An antibody Fv against a DUF6894 protein from Methylobacterium durans

The starting design was an antibody Fv that sat, mostly by its light chain, against a DUF6894 domain-containing protein from Methylobacterium durans. All structures and binding effects described here were computed, and none was tested by experiment.

The target: MGRYFFDLHEDDLTISDTVGEDLADRENAGHRASYILTQIAGDAPLTDGGKRLSATVRDEANRIVFTATLNIVGEWGELGTEPFG

The starting design: VH: DVQLQESGPSLVKPSQTLSLTCSVTGDSFASKDWSWIRKFPGNRLEYMGYVDYDGDAYYNPSLKSRISITRDTSKNQYYLDLNSVTTEDTATYYCANGNLVYWGQGTLVTVSA VL: DIVLTQSPATLSVTPGNSVSLSCRASQSITISLHWYQQKSHESPRLLIKFLAFRRSGIPSRFSGSGSGTDFTLSINSVETEDFGMYFCQQDYSSPPTFGGGTKLEIK

Modelled complex:
């Protein structure tokens, strides 16, 4: 059990977490950070140059214990009837 | 583009079951989660529950004894059943995707004798 | 359940001016605070997730801030299409809950 802080970044936007969240261990904190990134990115269109997000997880000693980056870049193919998977 | 649309009766009598259908187009219905939310007169919103990609449902504890959410992947539809309604269940009912980004238009259901 | 309290209940503003809408949580929800807009006869529209991250297509005049229990939605230079209801919503703790709303109306 530990307290973890989630700092989020998108371009010039930075959210610094000063409160933190109690989680079982650093592995759960990494999963939480990854979940947050996917929720922010999940509804964005990929056609506008994509989406670039990052999360930094800090512990109570202010040490970085996990960093995740999500970079989505989309490219349209030639028009057709084939499914996009 | 994802589209959701609610359908069902607009008037239900007390003690009956309120039953609504949400039809979904433009998304991978079977692999995603689908939610119901209602808005009471006076602008109070209440999250009711969802059905997940495995077909398991999860409910707001305030409704647990009365609510059922189910789906039919062959029709791209999911359903709300709310049993034993009272006038306090009068609300606009919305279907929405699991992370509450895409919402239906909403349907007003009045519970009245 | 986590109670979200929004204030003021109604905010009257002349187009072109800037406003701030408050949302307070009954306990810490960390950064798991989201903002919705709902205009008359429309469905809720997601504006911002996780305090400050605008949904694609939302104008930059909308911004959010806060953490823990105190959160703010800011609208710089309000436009006529911005009038309507604004709700905060948390999904940190089950069940997800919504605030009571702030009505933004023309002064």
């Amino acid at each position: 059990m530990g307290r973890y802080f989630f700092d989020l970044h998108e371009d010039d936007l930075t959210i610094s977490d000063t409160v933190g969240e109690d989680l079982a261990d650093r592995e759960n904190a990494g999963h939480r950070a990854s979940y947050i990134l996917t929720q922010i990115a999940g509804d964005a269109p990929l056609t506008d140059g994509g989406k670039r997000l990052s999360a930094t997880v800090r512990d109570e000693a202010n040490r970085i214990v996990f960093t995740a980056t999500l970079n989505i870049v989309g490219e349209w193919g030639e028009l057709g009837t084939e499914p996009f998977g | 583009d994802v589209q959701l649309q609610e359908s069902g009766p607009s008037l239900v009598k007390p003690s009956q079951t309120l039953s609504l259908t949400c039809s979904v187009t433009g998304d991978s219905f079977a692999s995603k989660d689908w939610s119901w939310i209602r808005k009471f007169p006076g602008n109070r919103l209440e999250y009711m529950g969802y059905v997940d990609y495995d077909g398991d449902a999860y409910y707001n504890p305030s409704l647990k004894s009365r609510i059922s959410i189910t789906r039919d992947t062959s029709k791209n539809q999911y359903y709300l059943d709310l049993n034993s309604v009272t006038t306090e269940d009068t609300a606009t009912y919305y279907c929405a995707n699991g992370n509450l980004v895409y919402w239906g238009q909403g349907t007003l259901v009045t519970v009245s004798a | 359940d986590i109670v979200l309290t929004q204030s003021p209940a109604t905010l009257s503003v002349t187009p072109g001016n800037s406003v701030s809408l408050s949302c307070r949580a009954s306990q810490s929800i960390t950064i798991s605070l989201h903002w919705y807009q709902q205009k008359s006869h429309e469905s809720p529209r997601l504006l911002i997730k996780f305090l400050a991250f605008r949904r694609s297509g939302i104008p930059s005049r909308f911004s959010g801030s806060g953490s823990g229990t105190d959160f703010t939605l800011s609208i710089n230079s309000v436009e006529t299409e911005d009038f309507g209801m604004y709700f905060c919503q948390q999904d940190y703790s089950s069940p997800p809950t919504f605030g009571g709303g702030t009505k933004l109306e023309i002064k």

With each chain numbered sequentially, the second light loop lay across a target helix bearing Ile36, Gln39 and Ile40 and strands bearing Leu8, Leu13 and Ile15. The first light loop reached target Asp17, Glu21 and Arg32, while light Arg55 and heavy Val101 met target Asp43. Each variant was made from the best design so far, which we will call the parent.

We begin with threonine in place of heavy Ala57, a residue of the second heavy loop with no steady target contact. As modeled, it appeared to leave binding about the same. Threonine found no partner either, which probably explained the result, and the parent stayed.

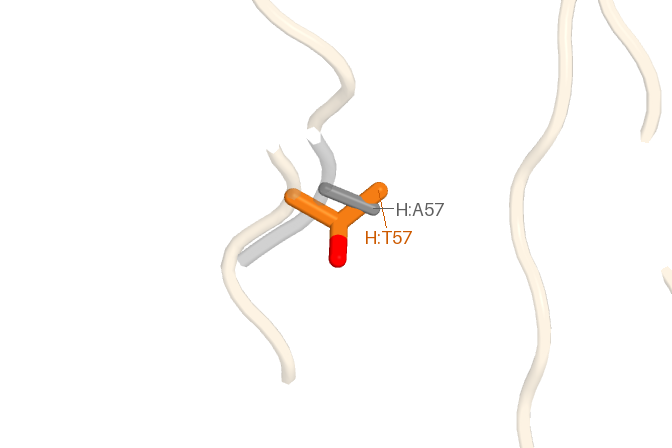
Threonine in place of heavy Ala57, with the old side chain gray and the new orange; target residues, otherwise blue, are too distant to appear. Each close-up shows one of several predicted models, with close polar atoms joined by dashes; the discussion ignores those that don't recur across predictions.

Next came tryptophan in place of light Phe53, whose ring lay among target Leu8, Glu10, Leu13, Ile15, Ile40 and Leu53. Predicted affinity fell far below the parent's. The variant could not be placed reliably on the target, perhaps because this mostly hydrophobic pocket between strands and helix had no room for a double ring.

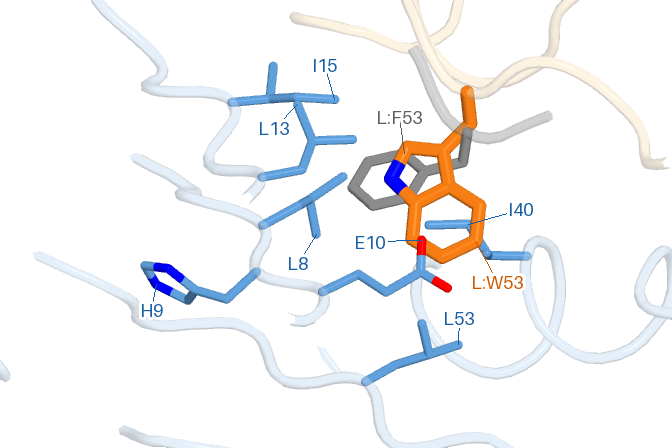
Tryptophan in place of light Phe53, among target Leu8, Glu10, Leu13, Ile15, Ile40 and Leu53.

Next door, phenylalanine was tried in place of light Ala52, which rested against target Leu13 and Ile15. The model returned greatly impaired binding and no trustworthy pose. A methyl group may have been about all that fitted between the loop and that strand.

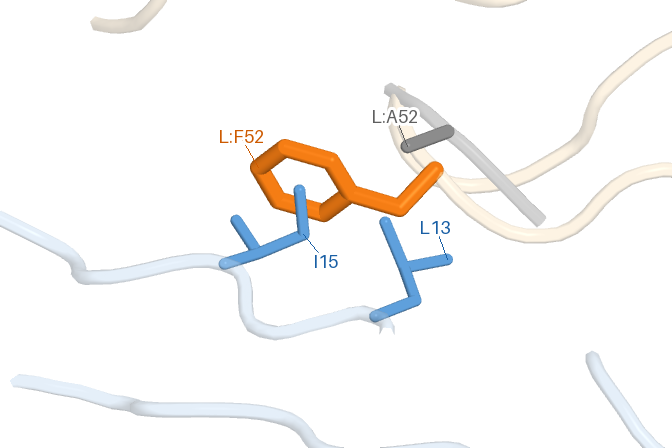
Phenylalanine in place of light Ala52, laid onto the parent's pose beside target Leu13 and Ile15.

Another variant put leucine in place of light Phe53, the ring in the hydrophobic pocket. Compared with the parent, it showed a predicted loss of affinity, and its position on the target was uncertain. Leucine is also nonpolar, so the pocket seemed to need phenylalanine's size and flat shape as well.

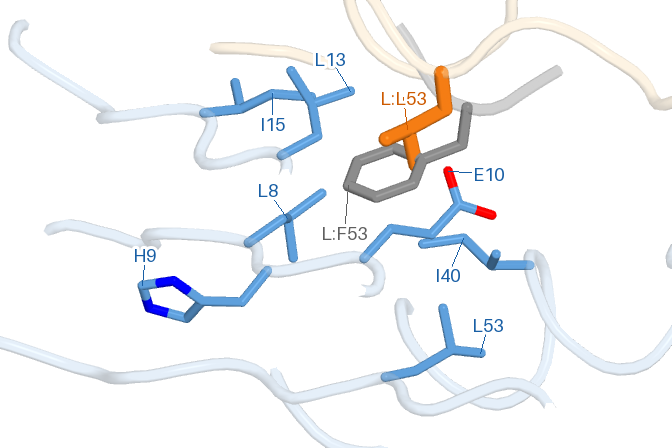
Leucine in place of light Phe53, among target Leu8, Leu13, Ile15 and Ile40.

Three mutations then came together: aspartate in place of heavy Gly98, phenylalanine in place of light Ile29, and valine in place of light Ile31. Only Ile31 had made steady contact, with target Leu8 and Asp17. The computed call was better, and this became the parent. Light Val31 kept target Leu8, light Phe29 grazed target Val19, and heavy Asp98 had no steady partner. Hydrogen bonds appeared from heavy Asn99 to target Gln39, from light Lys49 to that glutamine's backbone, and from light Thr30 to target Asp17. The benefit may therefore have been indirect, through resettled loops.

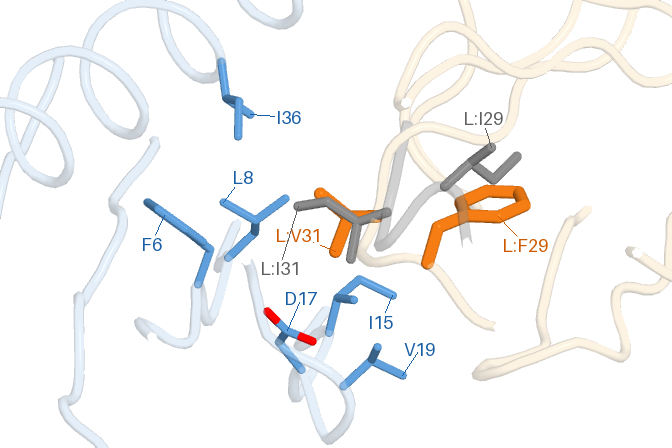
Valine in place of light Ile31 and phenylalanine in place of light Ile29, near target Leu8, Asp17 and Val19.

The light chain next took leucine in place of Phe29, arginine in place of Ser32, and histidine in place of Arg55. The serine had hydrogen-bonded to target Arg32, while the phenylalanine and arginine had only brushed target Val19 and Asp43, respectively. By the model's account, the combination likely diminished binding. Light Leu29 still grazed Val19 and light His55 leaned on Asp43, but light Thr30 lost its bond to target Asp17. The new arginine skimmed target Arg32 and Ile36, so repulsion between positive charges may have contributed.

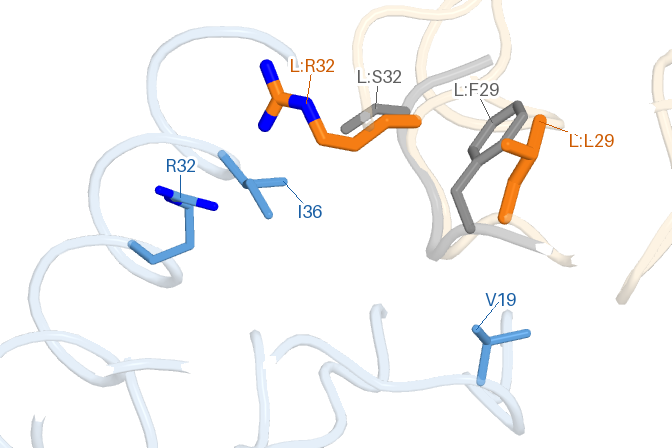
Arginine in place of light Ser32 and leucine in place of light Phe29, near target Val19, Arg32 and Ile36.

Glycine in place of light Ser32, the partner of target Arg32, was then paired with arginine in place of light Phe53, the pocket residue. When modeled, the pair appeared to impair binding severely. No dependable pose emerged, though burying a charge among hydrocarbons while giving up a hydrogen bond would plausibly be costly.

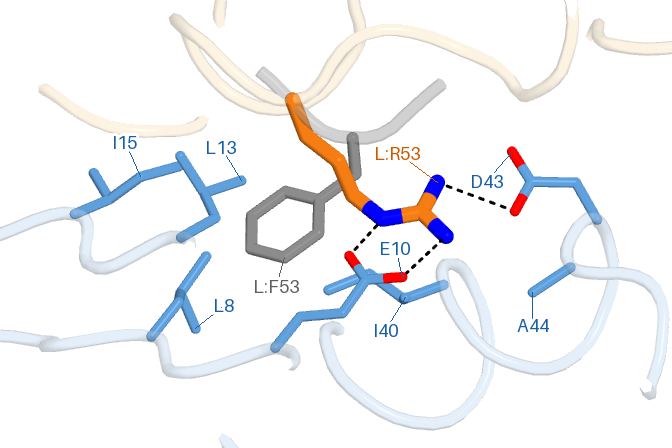
Arginine in place of light Phe53, near target Leu8, Glu10, Ile15, Ile40 and Asp43.

Then came isoleucine in place of light Phe50, which lay along the target helix at Ile36, Gln39 and Ile40. Predicted affinity was retained, and the parent stayed. Isoleucine kept only Ile40, and light Val31 lost target Leu8. These thinner contacts did not explain the tolerance.

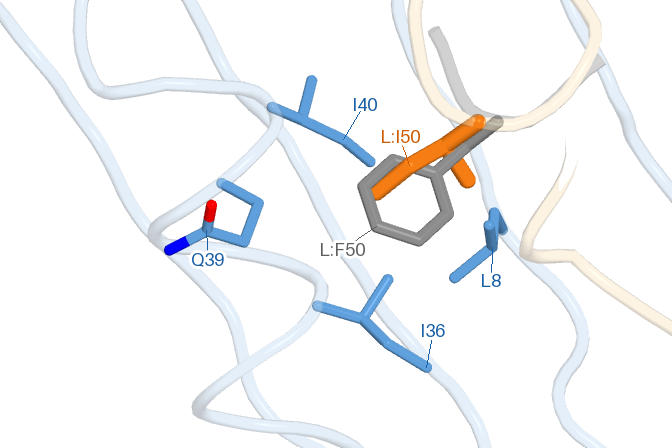
Isoleucine in place of light Phe50, beside target Leu8, Ile36, Gln39 and Ile40.

In the third heavy loop, lysine went in place of Val101, which had only just reached target Asp43. The model reported essentially unaltered binding, and the mutation was not kept. Lysine did form a salt bridge with Asp43, but the cost of stripping water from both charges may have canceled the gain.

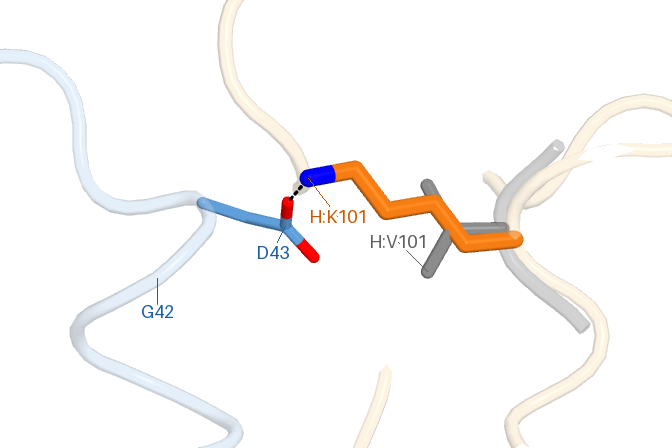
Lysine in place of heavy Val101, beside target Gly42 and Asp43.

Glycine was then restored in place of heavy Asp98, which had no steady contact. Against the parent, this variant showed no real change in predicted affinity, and glycine made no contact either. Aspartate stayed, but the earlier gain now seemed attributable to one or both light mutations that had accompanied it.

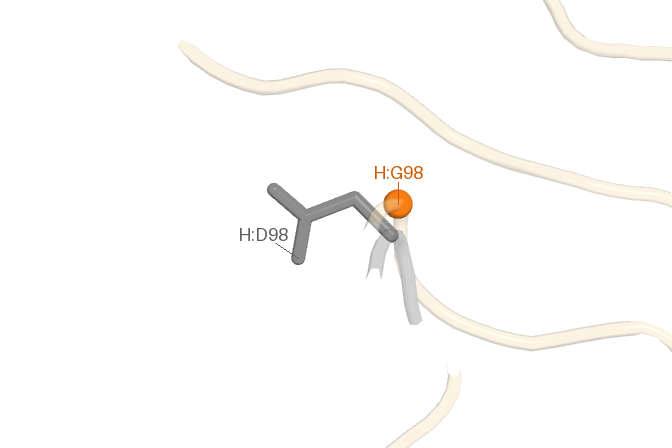
Glycine in place of heavy Asp98, with no target residue near enough to draw.

The next variant had glutamate in place of heavy Asp56, which lacked steady contact, and isoleucine in place of light Lys49. This framework lysine had bonded to the backbone of target Gln39, touched target Ile40 and formed a salt bridge with target Asp43. The prediction came out better, and both mutations were carried forward. Heavy Glu56 found no partner, while light Ile49 nestled against Gln39 and Ile40. A compact nonpolar group may have suited that helix face better than a partly buried charge, although neither mutation was tried alone.

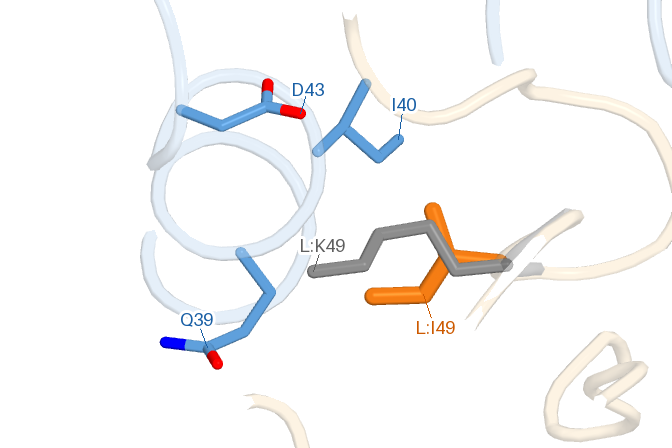
Isoleucine in place of light Lys49, beside target Gln39, Ile40 and Asp43.

Aspartate in place of light Ser28, which grazed target Val19, came with arginine in place of light Tyr92, which rested on target Glu21. According to the model, they likely weakened binding. Aspartate pressed against Val19, arginine met Glu21 without a salt bridge, and light Ser56 lost a backbone hydrogen bond to target Asp43. That loss, or a charge beside a nonpolar valine, could have been responsible.

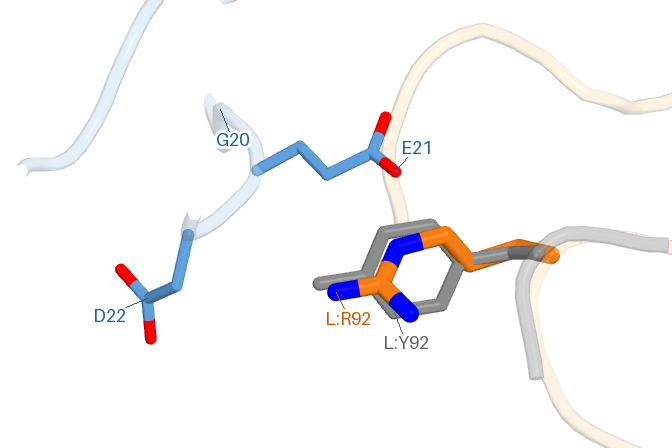
Arginine in place of light Tyr92, beside target Gly20, Glu21 and Asp22.

Then came aspartate in place of light Ser32, still hydrogen-bonded to target Arg32. In the model it appeared to enhance binding, and this variant became the parent. The hydrogen bond became a salt bridge, and light Val31 gained contact with target Asp17. Complementary charge was the likely reason, consistent with the poorer variants that had included arginine or glycine here.

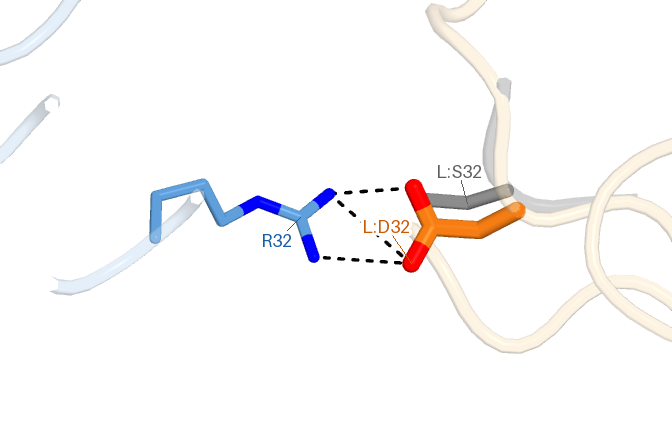
Aspartate in place of light Ser32, facing target Arg32.

The light chain then received arginine in place of Ile49, phenylalanine in place of Leu51, and asparagine in place of Ser56. On the target, the isoleucine had covered Gln39 and Ile40, the leucine had brushed Ile15, and the serine had held Asp43. Predicted affinity dropped far below the parent's. Arginine bridged to Asp43 but left Ile40, phenylalanine lay against Ile15, and asparagine made only glancing contacts. Light Val31 lost target Leu8 and Asp17, light Ala52 lost target Leu13, and light Asp32 came near the like charge of target Glu21. The added bulk may have shifted the whole interface.

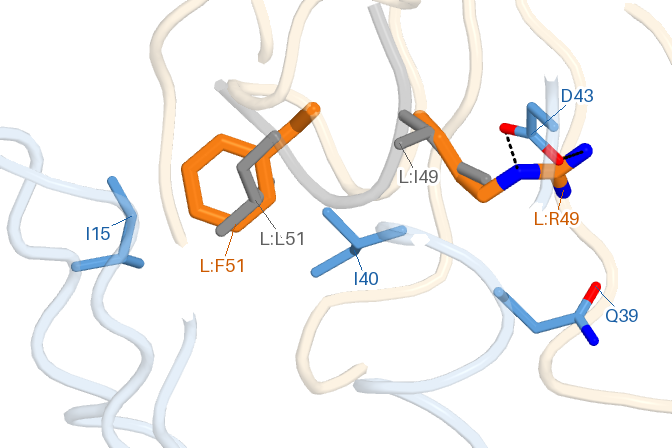
Arginine in place of light Ile49 and phenylalanine in place of light Leu51, near target Ile15, Gln39, Ile40 and Asp43.

Phenylalanine in place of light Ile49, the neighbor of target Gln39 and Ile40, was combined with lysine in place of light Arg55, which formed a salt bridge with target Asp43. The model gave sharply impaired binding. Lysine kept the bridge and phenylalanine traded Gln39 for Asp43, while light Val31 lost its packing against target Asp17 and light Ser56 against Asp43. The ring may have been too bulky, but these modest changes did not fully explain so large a fall.

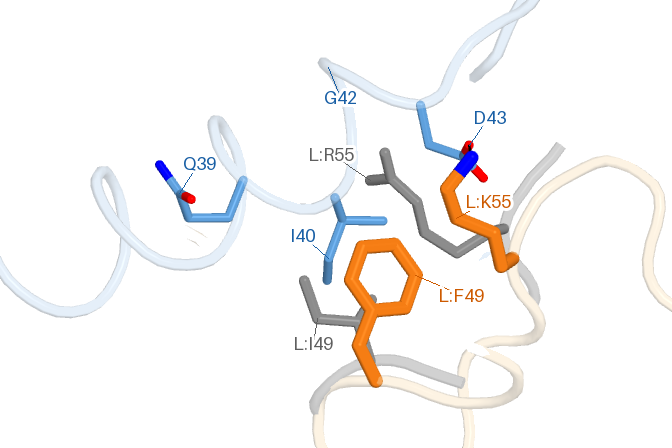
Phenylalanine in place of light Ile49 and lysine in place of light Arg55, near target Gln39, Ile40 and Asp43.

Another light-chain variant carried leucine in place of Phe50, aspartate in place of Ser56, and valine in place of Tyr92, residues that had met the target's helix, Asp43 and Glu21, respectively. Relative to the parent, it showed a large predicted loss of affinity. Leucine kept target Ile36 and Ile40 but lost Gln39, as did heavy Asn99. Aspartate left Asp43 for a salt bridge with target Lys51, and valine had no steady contact. The accumulated losses probably outweighed the new bridge.

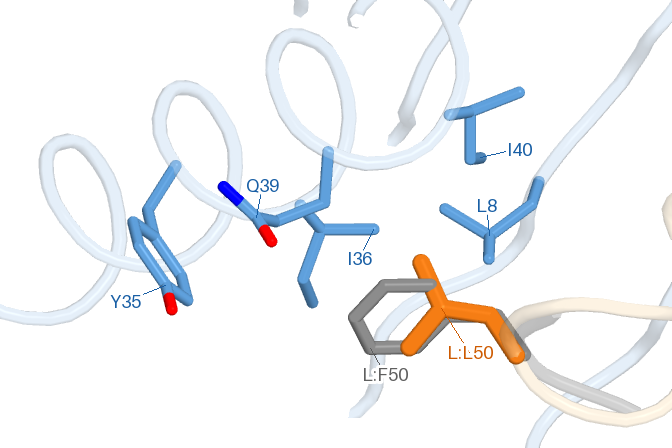
Leucine in place of light Phe50, beside target Tyr35, Ile36, Gln39 and Ile40.

Leucine in place of light Phe53, the pocket ring, was also tried with proline in place of light Arg55, the partner of target Asp43. The computed verdict was far worse, with no reliable placement. Leucine alone had already hurt an earlier parent, and proline, besides removing a charge, may have distorted the loop.

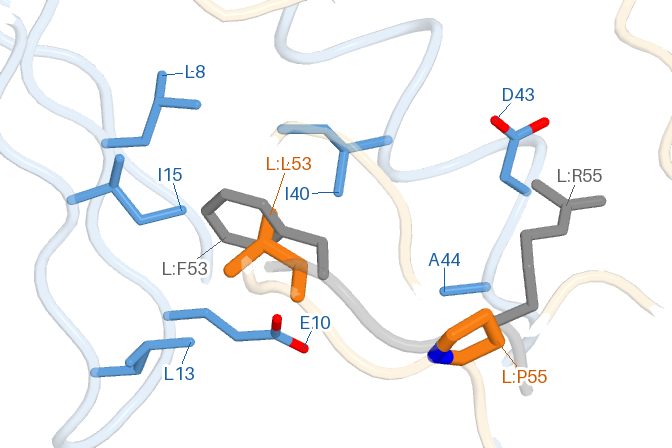
Leucine in place of light Phe53 and proline in place of light Arg55, near target Leu8, Leu13, Ile15, Ile40 and Asp43.

The best design overall thus carried heavy Glu56 and Asp98 with light Phe29, Val31, Asp32 and Ile49. It was predicted to bind far better than the starting design, through a confidently modeled interface.

Its sequence: VH: DVQLQESGPSLVKPSQTLSLTCSVTGDSFASKDWSWIRKFPGNRLEYMGYVDYDGEAYYNPSLKSRISITRDTSKNQYYLDLNSVTTEDTATYYCANDNLVYWGQGTLVTVSA VL: DIVLTQSPATLSVTPGNSVSLSCRASQSFTVDLHWYQQKSHESPRLLIIFLAFRRSGIPSRFSGSGSGTDFTLSINSVETEDFGMYFCQQDYSSPPTFGGGTKLEIK

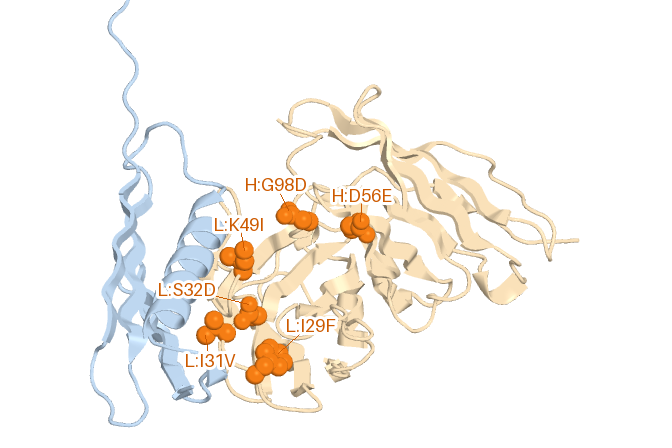
The final complex, with the target pale blue, the binder pale orange, and side chains that differ from the start as orange spheres.

So what did this target want? Above all, the predictions favored a closely fitted hydrophobic center: phenylalanine at light 53 between the target's strands and helix, a small alanine at light 52, and nonpolar residues against the helix. There, light 50 accepted phenylalanine or isoleucine, and light 49 did best with isoleucine, though it was only ever changed alongside other positions.

Around that center, they favored a negative charge at light 32, facing target Arg32. The best model also had light Thr30 and Val31 against target Asp17, light Arg55 and Ser56 on target Asp43, light Tyr92 on target Glu21, and heavy Asn99 bonded to target Gln39.

The predictions argued against replacing light Phe53 or putting a bulky residue at light 52 and, less directly, against arginine at light 32 or arginine or phenylalanine at light 49. Nor did they reward every added salt bridge, especially when existing packing was lost along the way.